# Variants of a helical minibinder against a DUF3842 family protein

The starting design is an 88-residue minibinder that rests its first two helices against a DUF3842 family protein from *Caldicellulosiruptor*. All structures and changes in binding described here come from computational prediction, not laboratory measurement.

Target sequence: MVIAVLDGQGAGIGREFIKRLKKEFEDKIKVVALGTNKVAMQNMLKNGADSGYCGEDEIVYFLTNFVPDAIVGPIGILTCGGINGEITAKIAYLVFSLDCKKYIIPLNLHGIFIPGTVNLSMKEIFSQIIEDIKETLKKEDEQKTLSSPSS

Starting design: NARISRAIEETVQFFQNLSGSYADQGLTGEDVLGMMALAKQALLEKVEEKVPPAERAGFRAEIRSRFKGLEKDFRKIDAEEQRRRAAR

From binder helix 1, Phe14 and Phe15 lie against target Leu78 and Phe96, while Asp24 and Gln25 meet the target stretch from Pro106 to Asn108. Leu27, in the binder's connecting loop, touches target Ile75. Helix 2 lays Met35, Leu38, Ala39, Gln41 and Ala42 across target Leu78, Thr79, Tyr93, Phe96 and Ser97, and its Lys46 hydrogen-bonds to the Ser97 backbone. Each candidate mutates the working design, meaning the best binder sequence so far.

## Valine in place of Leu38

Leu38, in helix 2, lies against target Tyr93 and Phe96. Valine here is predicted to be severely damaging, and no reliable complex emerges. Shorter and less suited to a helix, it probably cannot cover the aromatic surface as leucine does.

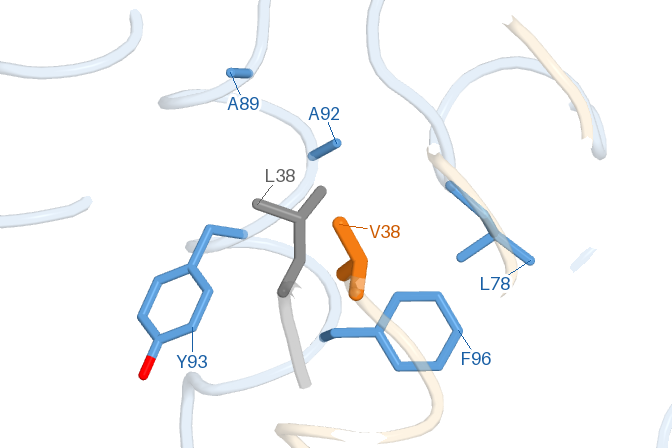
Valine (orange) in place of Leu38 (gray), with target residues including Tyr93 and Phe96 in blue. Here and below, any dashes link polar atoms that lie close in one sampled model; the text follows the consensus of the predictions, so the two can differ.

## Leucine in place of Phe14, glycine in place of Phe15, tyrosine in place of Ala39

Phe14 contacts target Leu78, while Phe15 and Ala39 approach target Phe96 from different helices. Together, the mutations are predicted to be highly damaging, leaving the binder's position uncertain. Lost aromatic packing, a more flexible helix and crowding by tyrosine could each contribute.

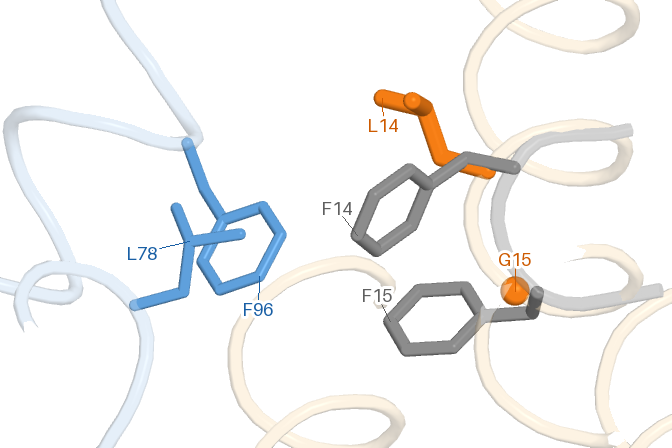
Leucine in place of Phe14 and glycine in place of Phe15, overlaid on the earlier pose near target Leu78 and Phe96.

## Aspartate in place of Glu45

Glu45, in helix 2, only grazes target Tyr93. Shortening it to aspartate is predicted to be advantageous, and this candidate becomes the working design. Asp45 hydrogen-bonds to Tyr93, suggesting that the shorter side chain presents the same charge at a better distance from the tyrosine hydroxyl.

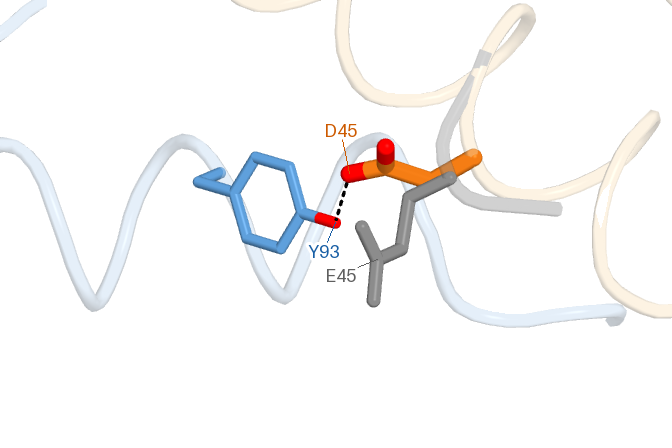
Aspartate in place of Glu45, beside target Tyr93.

## Lysine in place of Arg3

Early in helix 1, Arg3 forms a salt bridge with target Asp99. Lysine is predicted to be strongly damaging, with no dependable binding mode. Since the positive charge remains, arginine's reach or its broad hydrogen-bonding guanidinium group may be what matters.

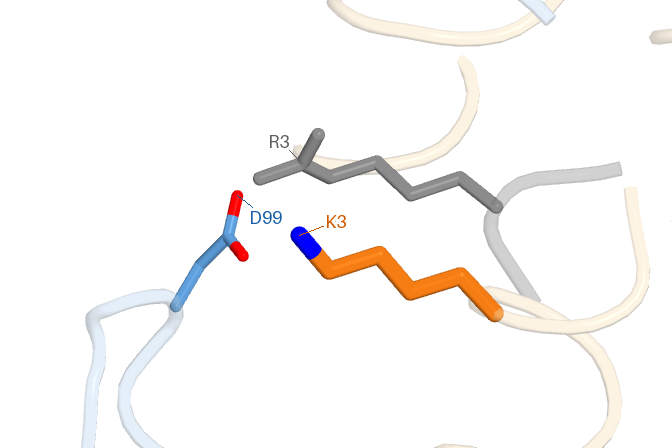
Lysine in place of Arg3, with target Asp99.

## Methionine in place of Leu38

In the working design, Leu38 rests on target Phe96. The prediction for methionine is damaging, so leucine stays. Met38 reaches target Ala89, Tyr93 and Phe96, but binder Gln41 loses its packing against Tyr93. The longer, more flexible chain may gain its contacts at a neighbor's expense.

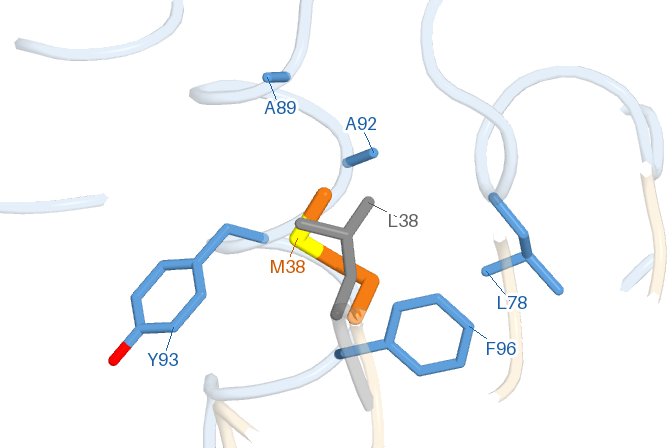
Methionine in place of Leu38, near target Ala89, Tyr93 and Phe96.

## Leucine in place of Asp31

Asp31, in helix 2, sits against Thr79 in a target loop. With leucine, the change is predicted to be severely damaging, and the binder cannot be placed reliably. A branched hydrocarbon may be a poor neighbor for the threonine hydroxyl and loop backbone.

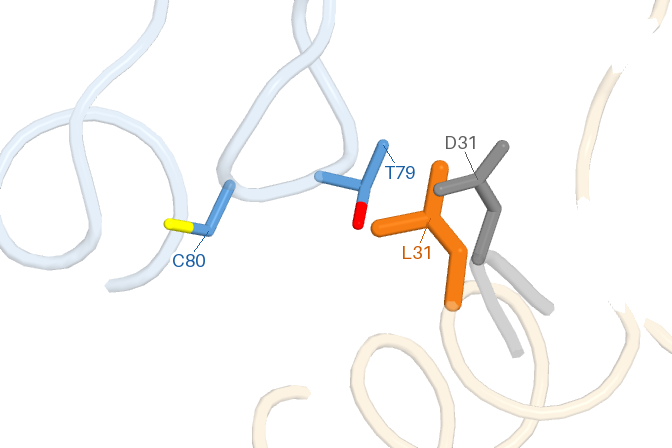
Leucine in place of Asp31, with target Thr79 and Cys80.

## Alanine in place of Arg3, valine in place of Phe15, leucine in place of Lys46

Arg3 pairs with target Asp99, Phe15 contacts target Phe96, and Lys46 lies near the like charge of target Lys102. This combination is predicted to be highly damaging and yields no credible complex. Any relief of repulsion is probably outweighed by losing the salt bridge and aromatic ring, although the effects cannot be separated.

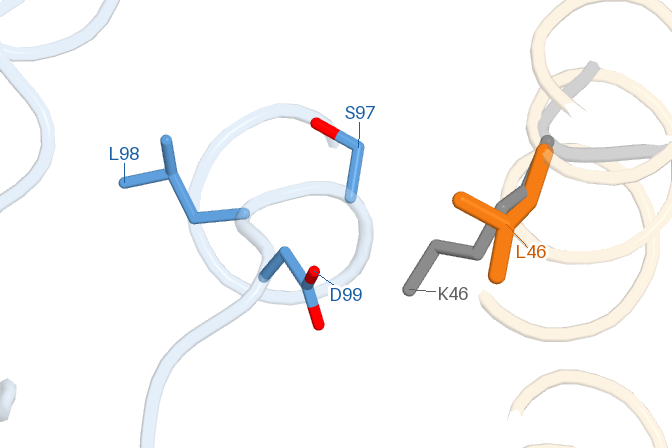
Leucine in place of Lys46, overlaid on the earlier pose near target Ser97, Leu98 and Asp99.

## Aspartate in place of Gly20

Gly20, in helix 1, has no persistent target contact. Aspartate is predicted to be strongly damaging, leaving the docking unresolved. The contacts do not explain this, though the binder's fold may need glycine's small size or backbone freedom.

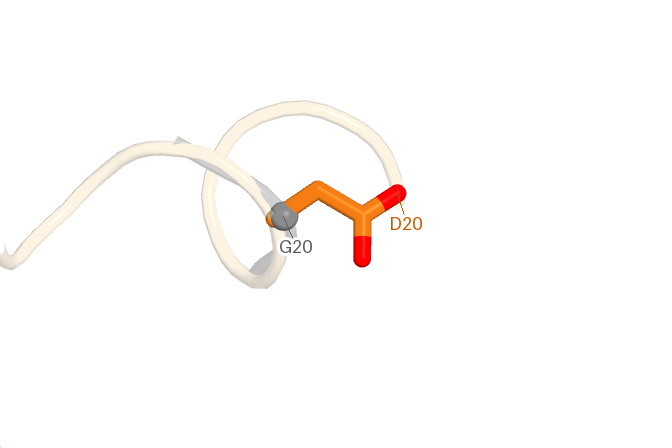
Aspartate in place of Gly20, overlaid on the earlier pose, with no target residue close enough to draw.

## Alanine in place of Gln25

At the end of helix 1, Gln25 leans on target Pro106 and hydrogen-bonds to the backbone of target Leu107. Trimming it to alanine is predicted to be severely damaging, and no clear binding mode remains. A methyl group cannot make that bond, so the mutation probably releases an anchor on this loop.

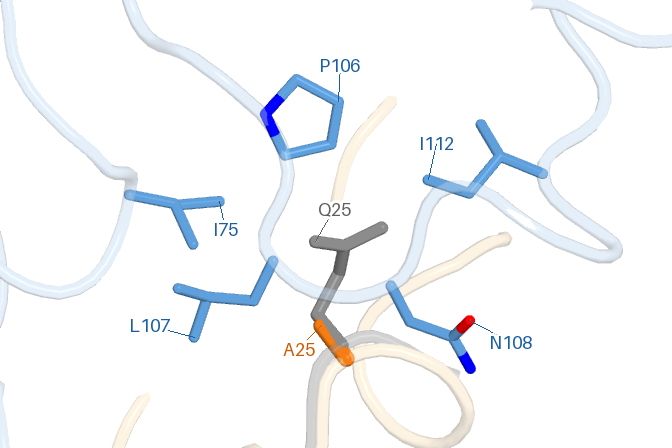
Alanine in place of Gln25, overlaid on the earlier pose near target Pro106, Leu107 and Asn108.

## Alanine in place of Asp45, lysine in place of Glu62, methionine in place of Glu71

Asp45 hydrogen-bonds to target Tyr93, whereas the two helix 3 glutamates have no regular target partner. The set is predicted to be highly damaging, with no trustworthy placement of the binder. Losing the hydrogen bond may contribute, but so may the altered charge of helix 3.

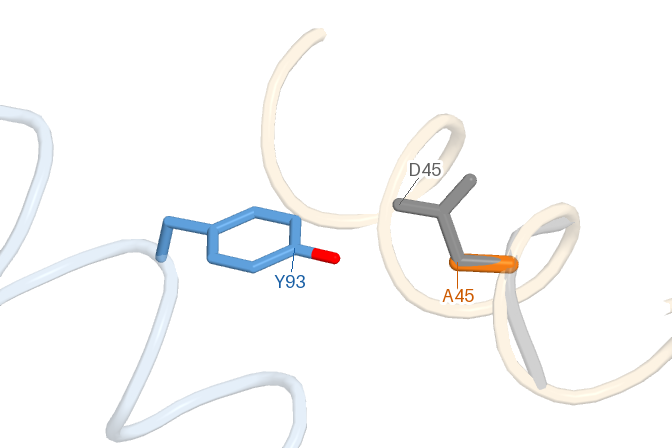
Alanine in place of Asp45, overlaid on the earlier pose beside target Tyr93.

## Arginine in place of Ala39

Ala39 sets its methyl group against target Phe96. Arginine at this helix 2 position is predicted to be strongly damaging, and the complex becomes uncertain. There is probably no room for a long, charged side chain so close to the ring.

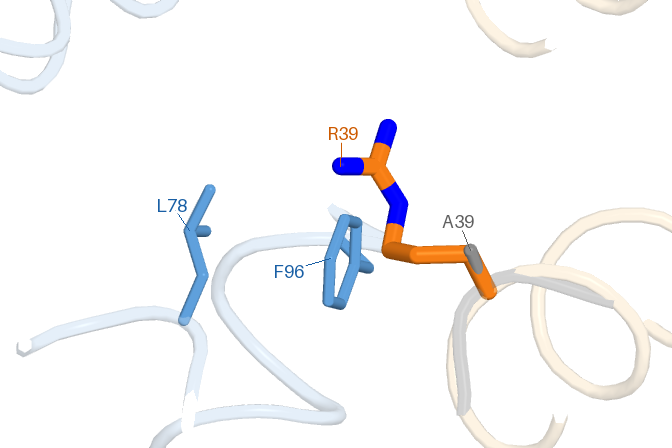
Arginine in place of Ala39, overlaid on the earlier pose near target Leu78 and Phe96.

## Glutamine in place of Asp31

This candidate returns to Asp31, the neighbor of target Thr79. Glutamine is predicted to be advantageous and joins Asp45 in the working design. Gln31 keeps the Thr79 contact, and farther along helix 2, Lys50 gains a salt bridge to target Asp99. Given the leucine result, the site seems to suit a side chain that is neutral but still polar.

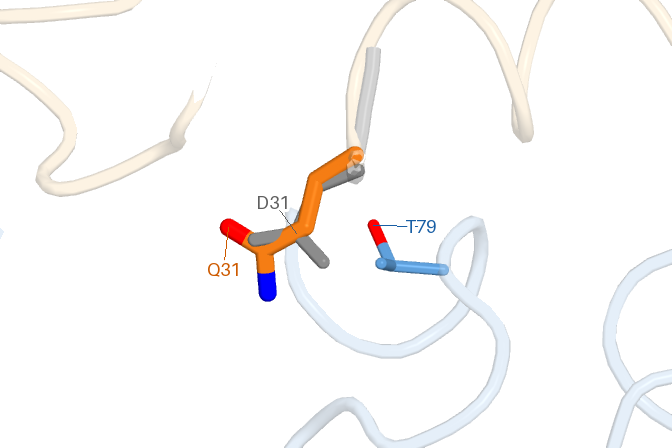
Glutamine in place of Asp31, beside target Thr79.

## Serine in place of Ala54, glutamate in place of Gly69 and Lys72

All three positions lie in helix 3 without sustained target contact. Their joint mutation is predicted to be damaging. The new residues do not engage the target either, so contacts offer no explanation; the more negative charge might act indirectly.

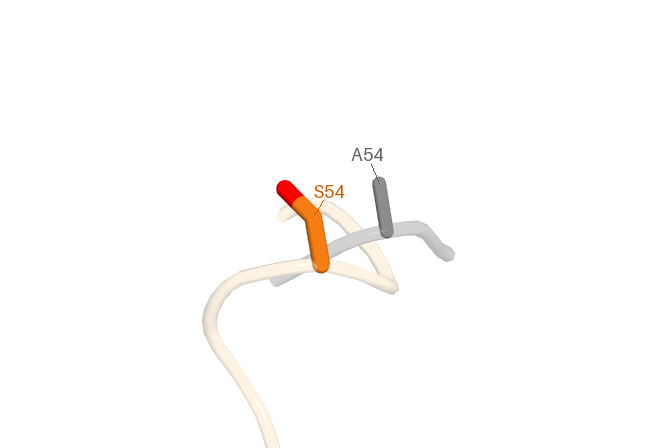
Serine in place of Ala54, with no target residue near enough to show.

## Methionine in place of Lys46

Lys46, in helix 2, now only brushes target Ser97 and Leu98. A severely damaging effect is predicted for methionine. Met46 makes no lasting contact, binder Gln31 loses target Thr79, and binder Leu27 picks up target Ile75. These distant changes suggest that the binder shifts when the lysine's charge is removed.

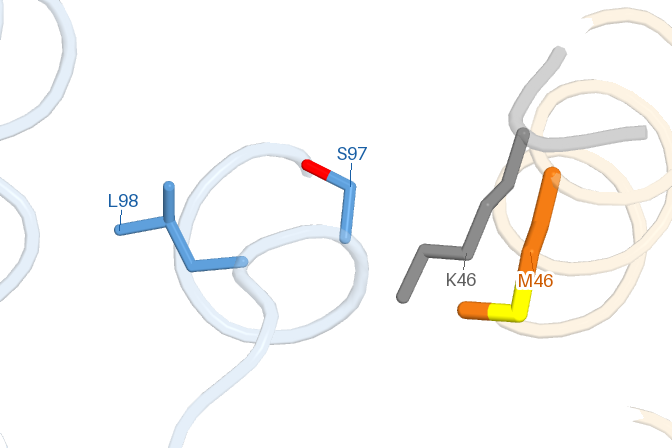
Methionine in place of Lys46, with target Ser97 and Leu98.

## Leucine in place of Gln41

Gln41, in helix 2, lies against target Tyr93. Substituting leucine is predicted to be highly damaging and gives no well-defined complex. Glutamine's reach and polar tip may fit beside the tyrosine better than a branched hydrocarbon does.

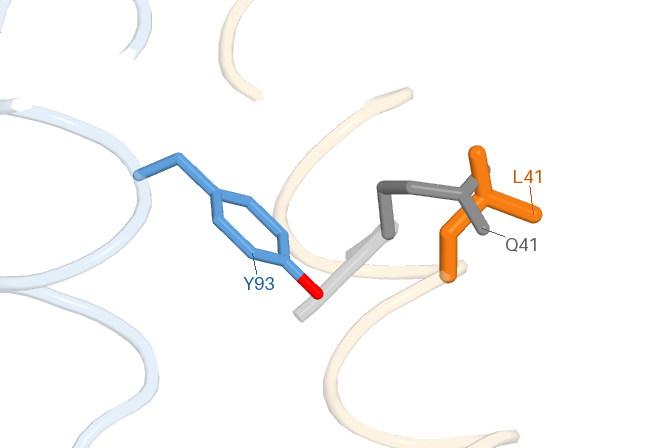
Leucine in place of Gln41, with target Tyr93.

## Leucine in place of Phe15, threonine in place of Asp24, glutamate in place of Ala39

Phe15 and Ala39 both contact target Phe96, and Asp24 skims target Asn108 and His110. These mutations are predicted to be strongly damaging, with no reliable docking. Forcing glutamate against Phe96 is a plausible cause, consistent with the arginine result, but the other changes may share responsibility.

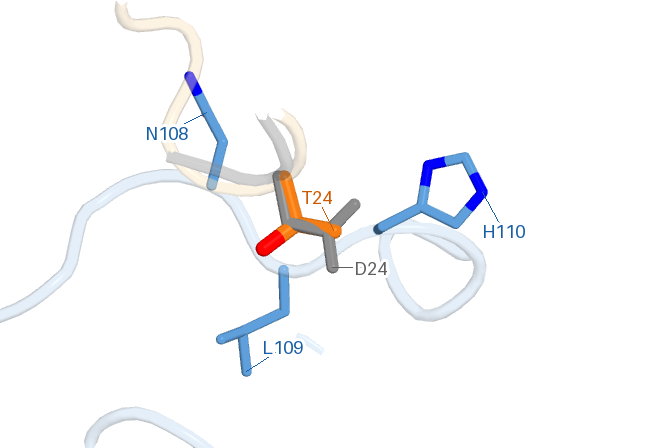
Threonine in place of Asp24, overlaid on the earlier pose near target Asn108, Leu109 and His110.

## Methionine in place of Asp24, arginine in place of Glu49, glutamate in place of Pro53

Asp24, in helix 1, lightly touches target Asn108 and His110; Glu49 in helix 2 and Pro53 in helix 3 have no consistent target contact. The combination is predicted to be advantageous, and all three mutations enter the working design. Met24 grazes target Leu109, Arg49 brushes target Tyr93 and Ser97, and Glu53 stays off the interface. Binder Met35 also gains packing against target Ile75. A nonpolar neighbor for Leu109, less negative charge near target Asp99 or an altered start to helix 3 could each help, but none is tested alone.

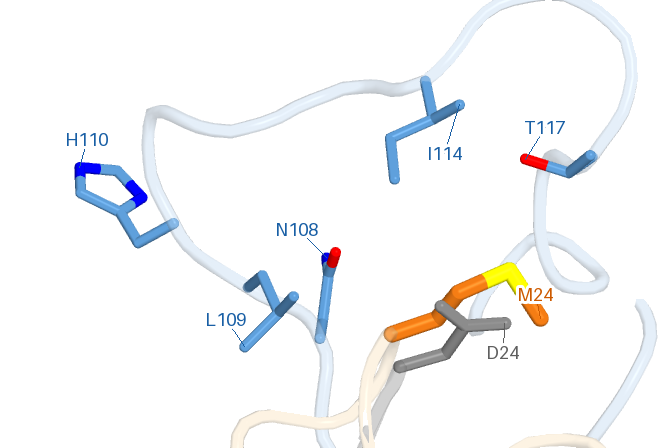
Methionine in place of Asp24, near target Asn108, Leu109 and His110.

## Phenylalanine in place of Leu18, lysine in place of Leu38, valine in place of Ala39

Leu18, in helix 1, meets target Ile75, while Leu38 and Ala39 cover target Phe96. Changing them together is predicted to be severely damaging, and the binder finds no convincing position. Extra bulk and a charge within this nonpolar patch are likely causes.

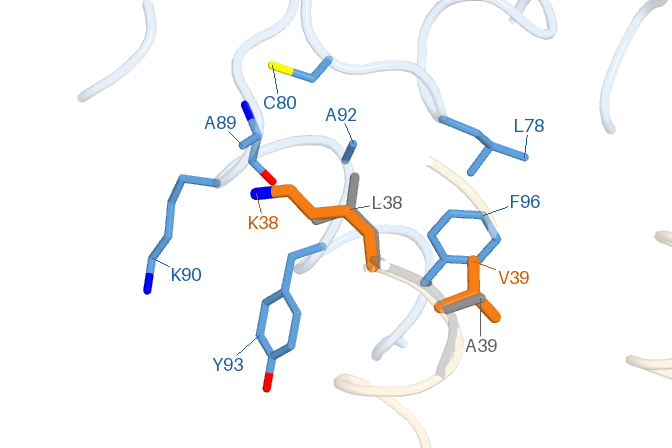
Lysine in place of Leu38 and valine in place of Ala39, overlaid on the earlier pose near target Leu78, Tyr93 and Phe96.

## The final design and what the predictions favor

The best design overall carries Met24, Gln31, Asp45, Arg49 and Glu53. Together these mutations are predicted to be strongly advantageous relative to the start, and the interface is modelled with confidence.

Final design: NARISRAIEETVQFFQNLSGSYAMQGLTGEQVLGMMALAKQALLDKVERKVPEAERAGFRAEIRSRFKGLEKDFRKIDAEEQRRRAAR

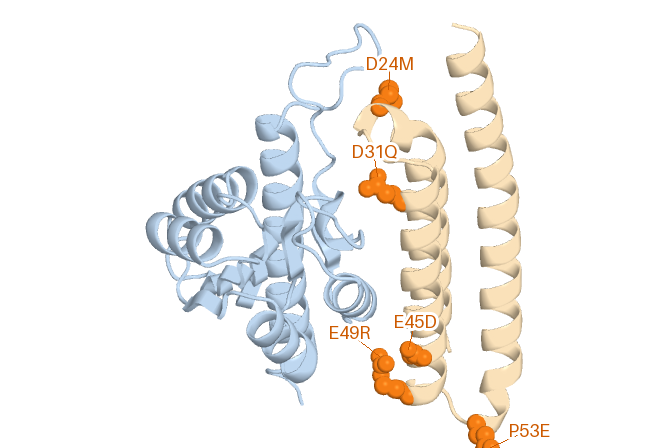
The final complex, with the target pale blue, the binder pale orange and side chains that differ from the start as orange spheres.

The predictions favor a closely fitted nonpolar center. Binder Phe14, Leu18 and Met35 cover target Ile75 and Leu78, while binder Phe15, Leu38, Ala39 and Ala42 surround target Phe96. Leucine is preferred to valine or methionine at position 38. Position 39 appears to need a small side chain, although only arginine is tested there alone.

Around this center, the predictions favor polar binder residues of particular shapes: Gln25 for the backbone of target Leu107, Gln31 for target Thr79, and Gln41 and Asp45 for target Tyr93. Positive charge suits target Asp99, which pairs with binder Lys46 and Lys50 in the final complex, and arginine is preferred to lysine at binder position 3.

The changes to avoid, by these predictions, are bulk or charge against target Phe96, nonpolar replacements at binder positions 25, 31, 41 and 46, and aspartate in place of Gly20, a position that appears sensitive even without a steady target contact.